The target is a Crp/Fnr family transcriptional regulator from Pseudomonadota, possibly a single domain of the protein.

Target sequence: MPTDESRLLELFNELNEADRHALIRYAEFLAGRPVAGLPQPQAAAPAEPVLPETPKPIPRPESESVIKAVKRLSESYYMLDKNKLLNETSPLVTEHVMYGKAAEEVIDRLETVFEEHYQAYLERWS

Starting nanobody, numbered sequentially along the chain: QVQLQESGGGLVQAGGSLRLSCAGSGRTSGIYQMAWFRQAPGKEREFVSSISMSDDTTVYRDSVKGRFTIARDNAANAVYLQMNSLKPEDTAVYYCAAGLSPTKRAYWGQGTQVTVSS

Predicted structure:
């Protein structure tokens, strides 16, 4: 029956020099001994983050109104702050409603806006 | 219990390519999402890419779009990250993560080092 010590030495001898150094540093971290006078190891509960939410894959119809597109994109990107999105989506809807821009062109721009906000959401993940 | 093991890291010159693999073991049938994160020295860990295990929807951070591709094996126990056109700023430890629930903490691998020299 191999001991943990025996197994560790076997693995250590199979590692290259850089990985041996990394193993030693990790062992020093786990040991925790440089802290003065504390013999008990600290049980640090690992703080594992929740994974970021992904957009729902709702296909873009061949034809849709600008209003339906906003609803679709809001459903796909349900994790995003709707108040922040309103600041950028309202002018785009206005381009269609007031200035006659084609719905397809405005919807393309709306998709870019939602994707940009989703990238900002991903960047907050750490 | 889910255990993850990354492989495929190494040293590569800028413009080069690497393919990372993440093999899962244990109760992998409940995994709904697999993801890659990375952490550069002195920086916080950051999201890189993910794939939904139910519909294969892929997500990438902007800085890697068009250069990195996430995919899964037909066996569904492994995911890959193909990294092309590597830049020195891609240098980091890359971590694989698996999620069983959108509200519960993920399982994480130990990481694999990627170093891109200029």
């Amino acid at each position: 029956m191999p001991t943990d010590e025996s197994r560790l030495l076997e693995l250590f001898n199979e590692l290259n020099e850089a990985d041996r150094h990394a193993l030693i540093r990790y062992a020093e971290f786990l040991a925790g001994r440089p802290v003065a006078g504390l013999p008990q190891p600290q049980a640090a509960a690992p703080a594992e983050p929740v994974l970021p939410e992904t957009p729902k894959p709702i296909p873009r119809p061949e034809s849709e109104s600008v209003i339906k597109a906003v609803k679709r994109l809001s459903e796909s990107y349900y994790m995003l702050d709707k108040n922040k999105l309103l600041n950028e989506t309202s002018p785009l809807v206005t381009e269609h409603v007031m200035y006659g821009k084609a719905a397809e062109e405005v919807i393309d721009r709306l998709e870019t806006v939602f994707e940009e906000h989703y990238q900002a959401y991903l960047e907050r993940w750490s | 219990q889910v255990q993850l093991q990354e492989s495929g890291g190494g040293l590569v010159q800028a413009g080069g390519s690497l393919r990372l693999s993440c093999a899962g073991s244990g109760r992998t049938s409940g995994i709904y999402q697999m993801a890659w994160f990375r952490q550069a020295p002195g920086k916080e860990r950051e999201f890189v890419s993910s794939i939904s295990m139910s519909d294969d929807t892929t997500v990438y951070r902007d800085s890697v779009k068009g250069r990195f591709t996430i995919a899964r094996d037909n066996a569904a126990n492994a995911v890959y990250l193909q990294m092309n056109s590597l830049k020195p700023e891609d240098t980091a430890v890359y971590y694989c993560a698996a999620g069983l629930s959108p509200t519960k903490r993920a399982y994480w691998g130990q990481g694999t080092q990627v170093t891109v020299s200029s």

All structures here are modeled, and every effect on binding is a prediction drawn from them, not a measurement.

## Design 1: A97N

A97N is predicted to weaken binding severely. Binder A97 sits at the base of CDR3 and only grazes L51, which lies in a proline-rich loop of the target. With asparagine there, the complex has no reliable modeled arrangement, so new contacts cannot be read. A larger, polar side chain plausibly fits badly in a tight spot beside a leucine. The starting nanobody remains the incumbent.

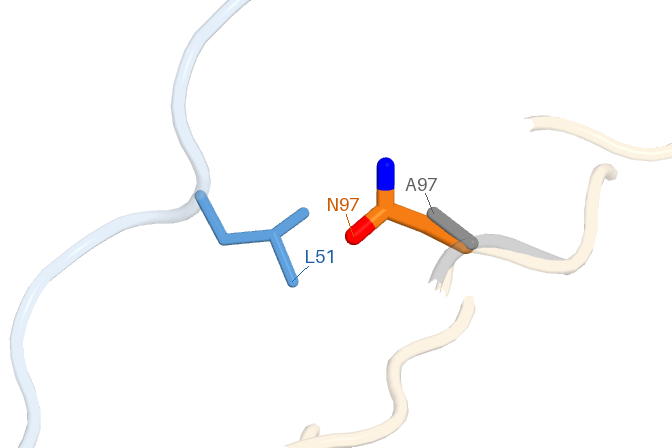
A97N laid onto the earlier pose near target L51, with the old side chain in gray, the new one in orange and target residues in blue. Throughout, dashed lines are the polar contacts of just the one model drawn; the text goes by what most predictions agree on, which may be fewer bonds.

## Design 2: Q33E/K104F

The pair Q33E/K104F ranks far worse than the incumbent and is dropped. In CDR1, binder Q33 rests against target L51 and hydrogen bonds to the backbone of target P52, while K104 in CDR3 only brushes target V50. The variant cannot be placed with confidence. Glutamate keeps the shape of glutamine but cannot donate a hydrogen bond to a backbone carbonyl, which may matter here, although the phenylalanine could also be responsible.

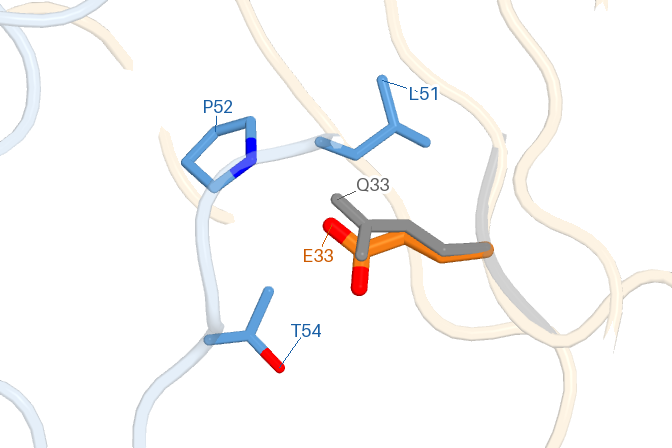
Q33E laid onto the earlier pose, with target L51, P52 and T54.

## Design 3: Q33F

On its own, Q33F underperforms in silico and is not kept. Again no dependable pose emerges. Phenylalanine offers nonpolar surface to target L51, but it is bulkier than glutamine and has no way to hydrogen bond to the target's P52 backbone. Both replacements tried at binder position 33 remove the side-chain amide, which suggests that this site needs a hydrogen-bond donor as well as contact with the leucine.

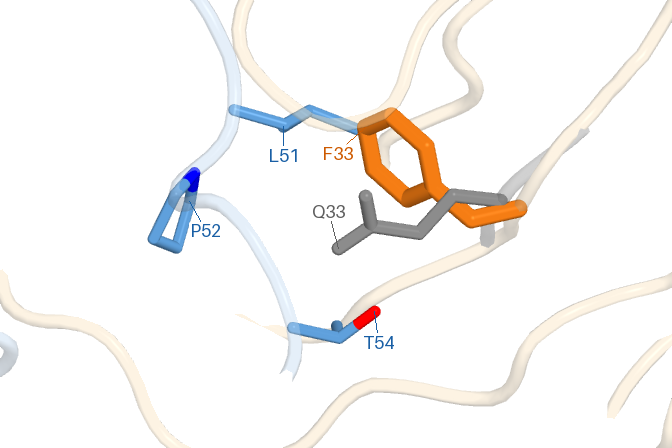
Q33F laid onto the earlier pose, with target L51, P52 and T54.

## Design 4: A106K

A106K is computed to be strongly favorable and becomes the incumbent. The original CDR3 alanine lies against target L51 and makes a backbone-to-backbone hydrogen bond with target P49. With lysine the pose shifts: K106 hydrogen bonds to the backbone of target V50 and packs against both V50 and L51, and binder framework residue F37 picks up contact with target S126.

Lysine plausibly suits this loop because its hydrocarbon stem can lie along nonpolar side chains while its amino group reaches a backbone carbonyl. Some of the gain may also come from the repositioning of the binder.

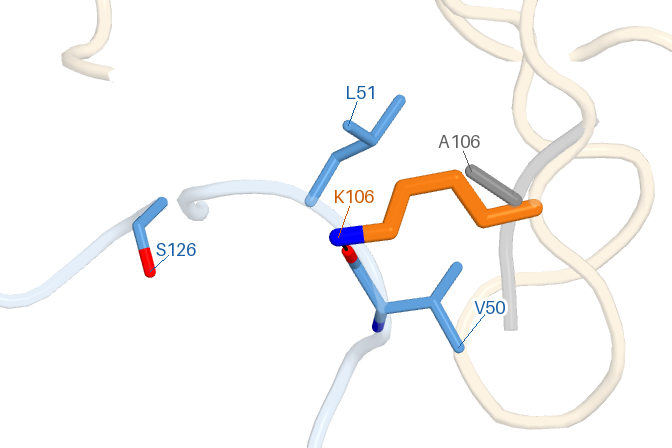
A106K with the old binder laid onto the new pose, beside target V50, L51 and S126.

## Design 5: Y32E/K106I

Y32E/K106I is predicted to weaken binding, so the A106K design stays. Binder Y32 in CDR1 has marginal contact with target V50 and L51, and glutamate keeps no consistent contact at all. I106 lies against target P49, V50 and L51 but gives up the hydrogen bond to V50. The pose moves, and binder F37 loses target S126. Broader nonpolar contact may not make up for the missing polar one, though the new charge at position 32 could share the blame.

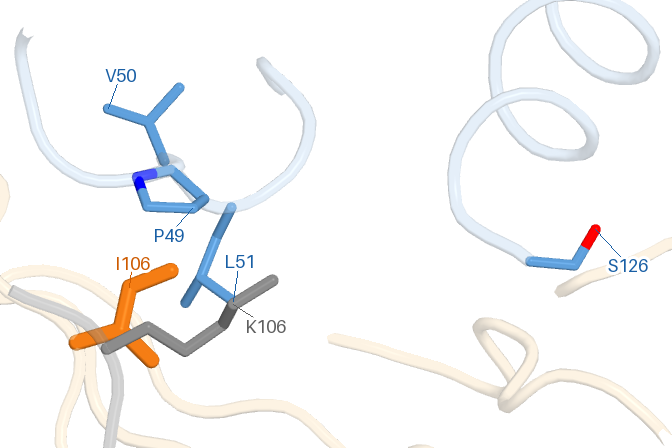
K106I beside target P49, V50, L51 and S126.

## Design 6: K106P

The single replacement K106P ranks far worse and is set aside. Proline still sits against target V50 and L51, but the hydrogen bond to the V50 backbone is gone. Proline also restricts the binder's backbone and has no amide hydrogen to donate. The size of the penalty may therefore reflect strain in CDR3 as well as the lost bond.

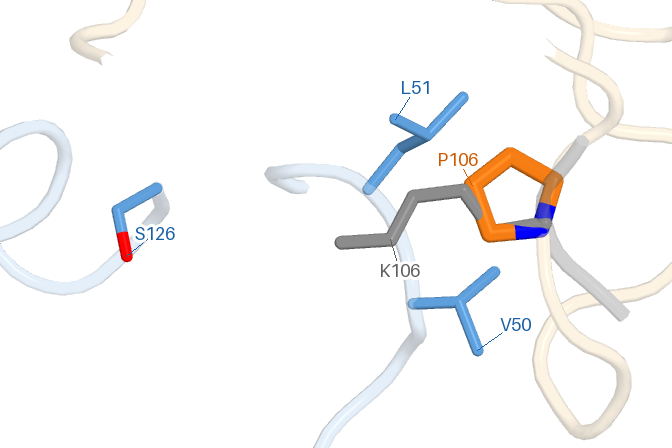
K106P beside target V50, L51 and S126.

## Design 7: G99L/P102Y

G99L/P102Y underperforms badly in silico, leaving the incumbent unchanged. Both positions are in CDR3, where binder G99 skims target V50 and L51 and binder P102 has no lasting contact with the target. The variant yields no trustworthy pose. Leucine may be too large for the space beside the target loop, or removing a glycine and a proline together may reshape CDR3. This design cannot distinguish the two.

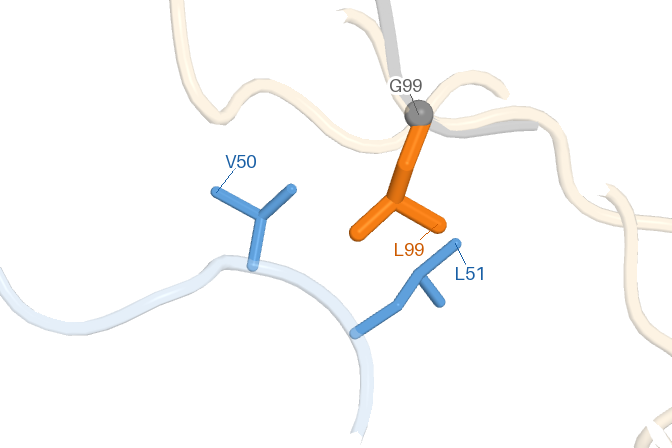
G99L laid onto the earlier pose, with target V50 and L51.

## Design 8: T57L/K104D

T57L/K104D is predicted to strengthen binding, and both replacements join K106 in the new incumbent. In CDR2, binder T57 is only loosely in touch with target T54, P55 and P57. Leucine settles against target T54 and P57, whose methyl group and ring are natural partners for a nonpolar side chain.

Binder D104 grazes target V50 just as the lysine did, so its contacts reveal no benefit. The charge reversal could still matter through CDR3 conformation or longer-range electrostatics, and the visible leucine contact does not settle which replacement earns the gain.

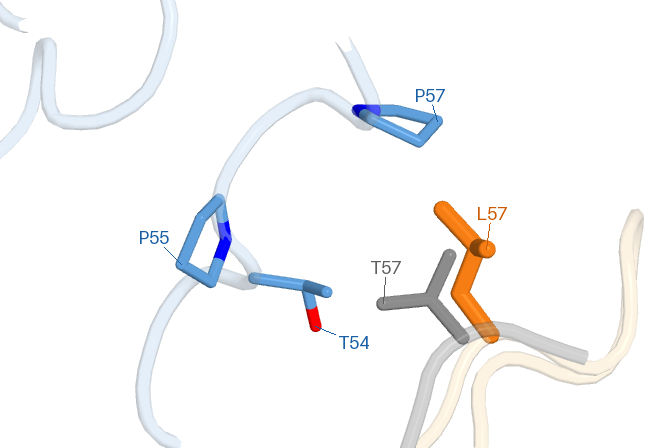
Binder T57L beside target T54, P55 and P57.

## Design 9: Y32W/G99I

Combining Y32W with G99I is computed to be highly unfavorable, and neither is carried forward. In the incumbent, binder Y32 makes light contact with target V50, and G99 with V50 and L51. Enlarging both leaves the binder without a well-defined placement. This is another large side chain at position 99 accompanying a lost pose, consistent with limited room there, but the tryptophan could contribute too.

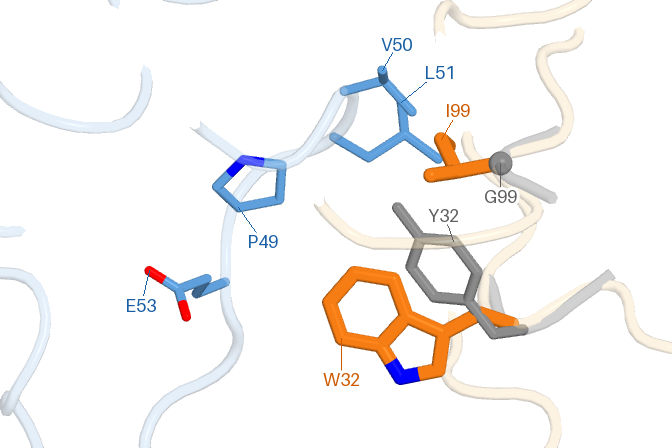
G99I and Y32W laid onto the earlier pose, with target P49, V50, L51 and E53.

## Design 10: K106P

K106P, now in the background containing L57 and D104, again ranks far worse and is discarded. The proline touches target V50 but loses both the hydrogen bond to it and the contact with L51. Elsewhere, binder A35 comes away from target L51 and binder W108 from target S126. A new backbone-to-backbone hydrogen bond between binder P102 and target V50 does not offset these changes. Proline at 106 is thus disfavored in both backgrounds.

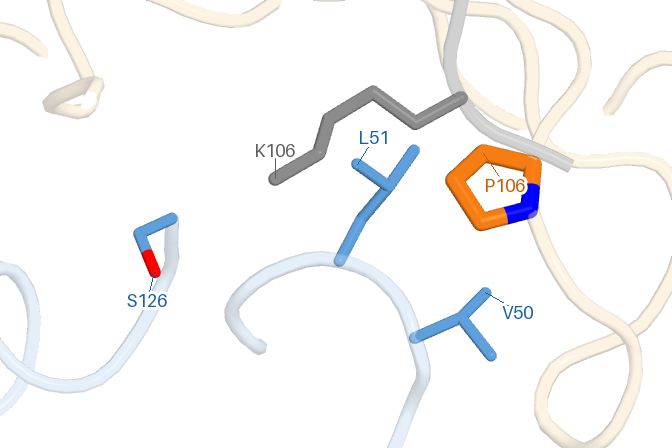
K106P in the L57/D104 background, beside target V50, L51 and S126.

## Design 11: A35F/G99S

A35F/G99S leaves predicted binding essentially unchanged, and the incumbent holds. Binder A35 in CDR1 contacts target L51, and phenylalanine extends that contact to target P52. S99 stays at the margin, near target L51 and P52 instead of V50 and L51.

The pose shifts. Binder Y32 and Q33 gain target T54, and F37 gains target P52 while losing S126. Q33 also gives up its contact with L51 and its hydrogen bond to the P52 backbone. The gains and losses appear to cancel, which shows that the Q33 bond can be spared in a rearranged interface.

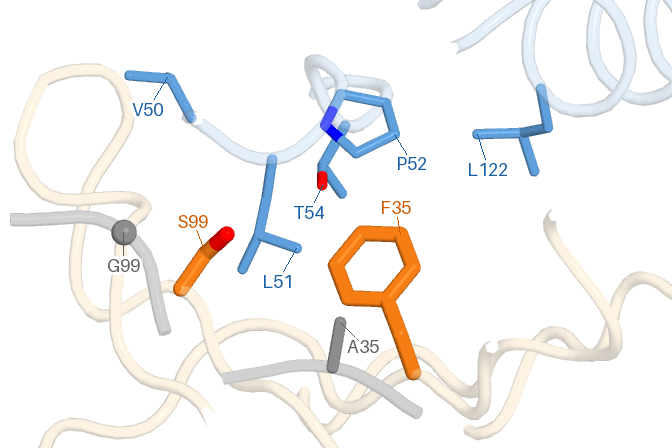
A35F and G99S beside target V50, L51, P52, T54 and L122.

## Design 12: L57T/K106A

The double reversion L57T/K106A ranks about level with the incumbent and is not adopted. Binder T57 returns to slight contact with target T54, P55 and P57. A106 keeps contact with target V50 but has neither the hydrogen bond nor the contact with L51. Binder A35 loses target L51, and R45 takes up contact with target S126 as W108 lets go.

These losses would suggest a penalty, so the contacts do not explain the tie. This design differs from the starting nanobody only by K104D, yet it matches an incumbent that ranks far above the start. That points to a real contribution from D104, and suggests that L57 and K106 together add little once it is present.

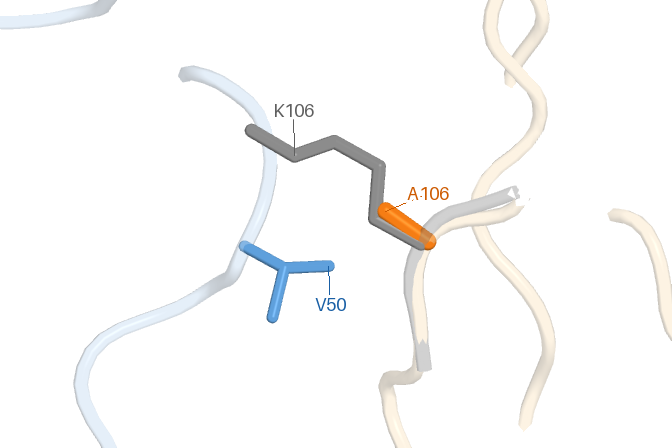
K106A with the old binder laid onto the new pose, beside target V50.

## Design 13: A97I/D104E

A97I/D104E is predicted to weaken binding sharply and is rejected. Binder I97 makes no more than the glancing contact with target L51 that alanine made. E104 loses the faint contact with target V50, and binder W108 separates from target S126. Such small changes hardly account for so large a drop. As with A97N, a larger residue at 97 may crowd the base of CDR3, but the longer acid at 104 may also be at fault.

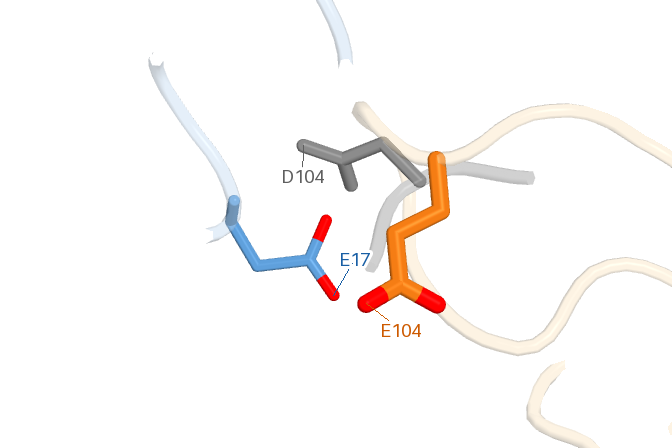
D104E with the old binder laid onto the new pose, with target E17.

## Design 14: G99K/D104E

With G99K/D104E the design underperforms by a wide margin in silico, and the incumbent is retained. The light contacts of binder G99 with target V50 and L51, and of D104 with V50, give way to a complex too uncertain to interpret. Lysine brings length and charge to a site that seems short of room. D104E appears in this design and the previous one, however, so it remains a suspect in both.

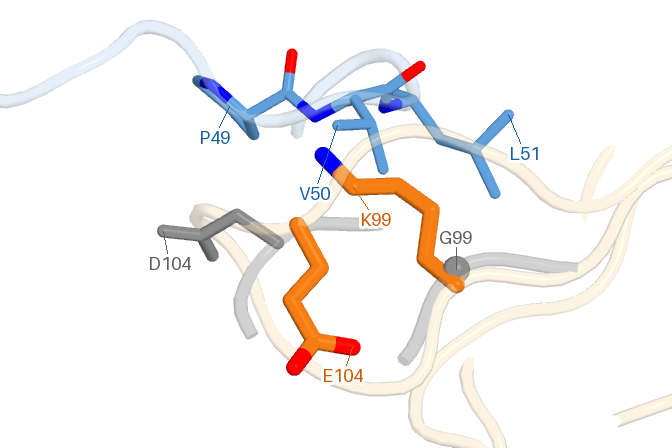
G99K and D104E laid onto the earlier pose, with target P49, V50 and L51.

## Design 15: L57D/K106L

L57D/K106L is computed to be very unfavorable and is not taken forward. No convincing pose is found. Aspartate puts a charge where binder L57 lay against target T54 and P57, and leucine cannot reproduce the hydrogen bond from K106 to target V50. Since threonine and alanine are tolerated together at these positions, lost contacts alone are an unlikely explanation. The new charge or the branched bulk may be actively disruptive.

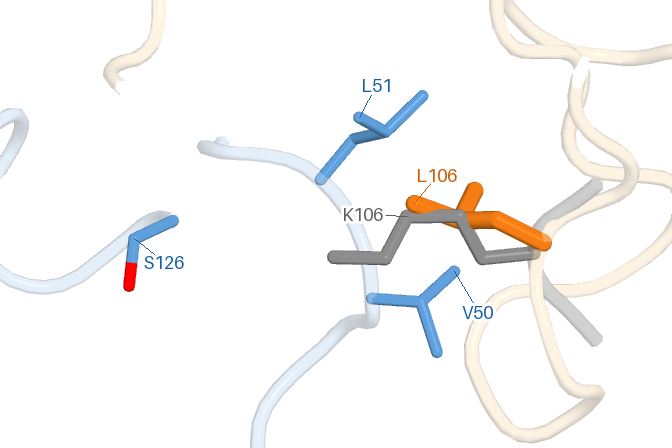
K106L beside target V50, L51 and S126.

## Design 16: S52L/G99A

S52L/G99A outperforms the incumbent in silico and replaces it. Binder S52 in CDR2 has no persistent target contact, whereas leucine reaches target T54. At position 99, the added methyl group turns a glancing approach into packing against target L51. CDR3 also engages more of the loop, with binder P102 forming a backbone-to-backbone hydrogen bond to target V50 and binder T103 meeting target A47.

Alanine plausibly fills a gap too small for leucine, isoleucine or lysine, and may steady CDR3. Neither replacement is tested alone, so the credit belongs to the pair.

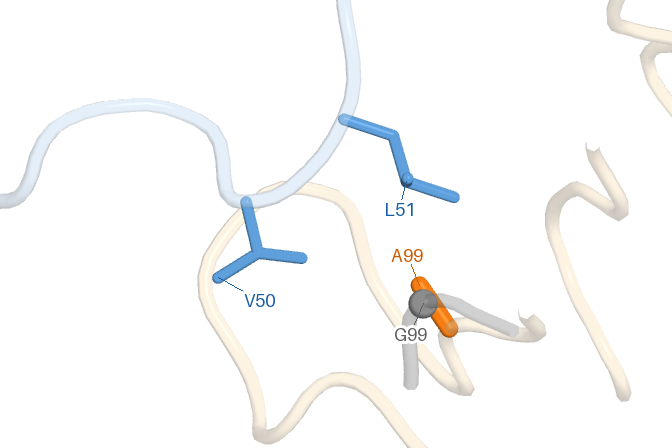
G99A beside target V50 and L51.

## Design 17: D56G/T103A

D56G/T103A is computed to be roughly neutral, so the incumbent stands. Binder position 56 in CDR2 has no regular target contact as either aspartate or glycine. A103 loses the threonine's contact with target A47 and only brushes V50. The tie suggests that neither the acid at 56 nor the contact with A47 is essential.

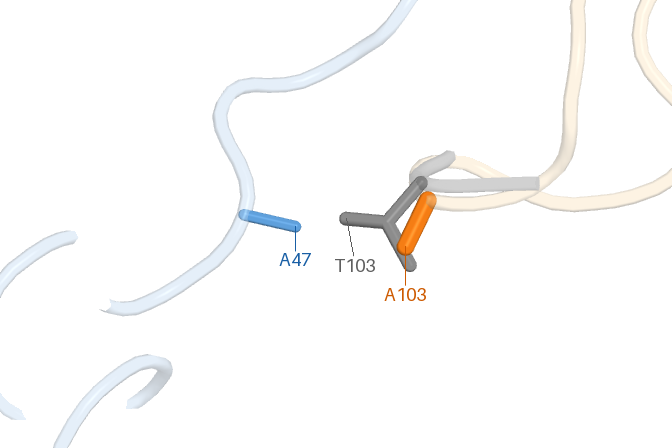
T103A with the old binder laid onto the new pose, beside target A47.

## The resulting nanobody and the target's preferences

The best design overall is design 16, which carries S52L/T57L/G99A/K104D/A106K. It ranks far better than the starting nanobody, and its interface is modeled with confidence.

Final sequence: QVQLQESGGGLVQAGGSLRLSCAGSGRTSGIYQMAWFRQAPGKEREFVSSILMSDDLTVYRDSVKGRFTIARDNAANAVYLQMNSLKPEDTAVYYCAAALSPTDRKYWGQGTQVTVSS

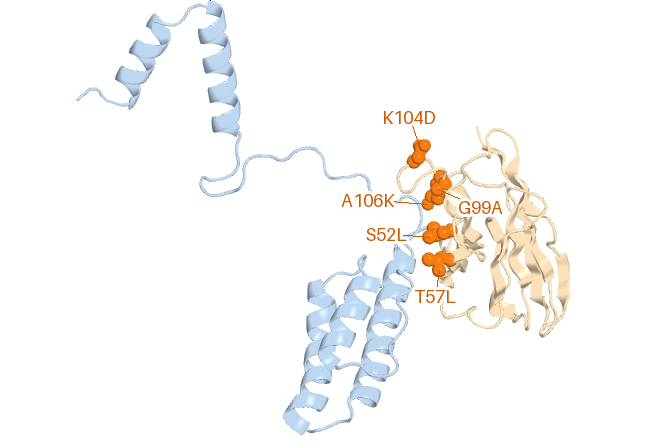
The final complex, with the target in pale blue, the binder in pale orange and side chains that differ from the start as orange spheres.

The predictions favor a binder that surrounds target L51 with close-fitting side chains and hydrogen bonds to the loop backbone on either side. Binder Q33, A35, F37, A99 and K106 all contact L51. Q33 bonds to the backbone of target P52, while K106 and the main chain of P102 bond to that of V50. Farther along the loop, nonpolar binder residues L52, L57 and V59 cover target T54, with L57 also reaching target P57.

The target's C-terminal helix and tail are held by residues that no design alters, so their importance is inferred from contacts alone. Binder F47 bridges target P52 and L122, V59 meets Y118, and F37 lies against W125 and S126. The binder's Y60 backbone and D62 hydrogen bond to target Q119. Binder K65 forms a salt bridge with target E115, which also lies close to the like charge of D62.

At the varied binder positions, the predictions favor glutamine at 33, alanine at 97, a small residue at 99, leucines at 52 and 57, and aspartate at 104, although contacts do not explain the last. Lysine is favored at 106, with alanine tolerated in a design carrying D104. The clearest replacements to avoid are asparagine at 97, phenylalanine at 33 and proline at 106, each unfavorable on its own. Evidence from paired replacements also argues against bulk at 97 or 99, acids at 32, 33 or 57, glutamate at 104 and branched nonpolar side chains at 106.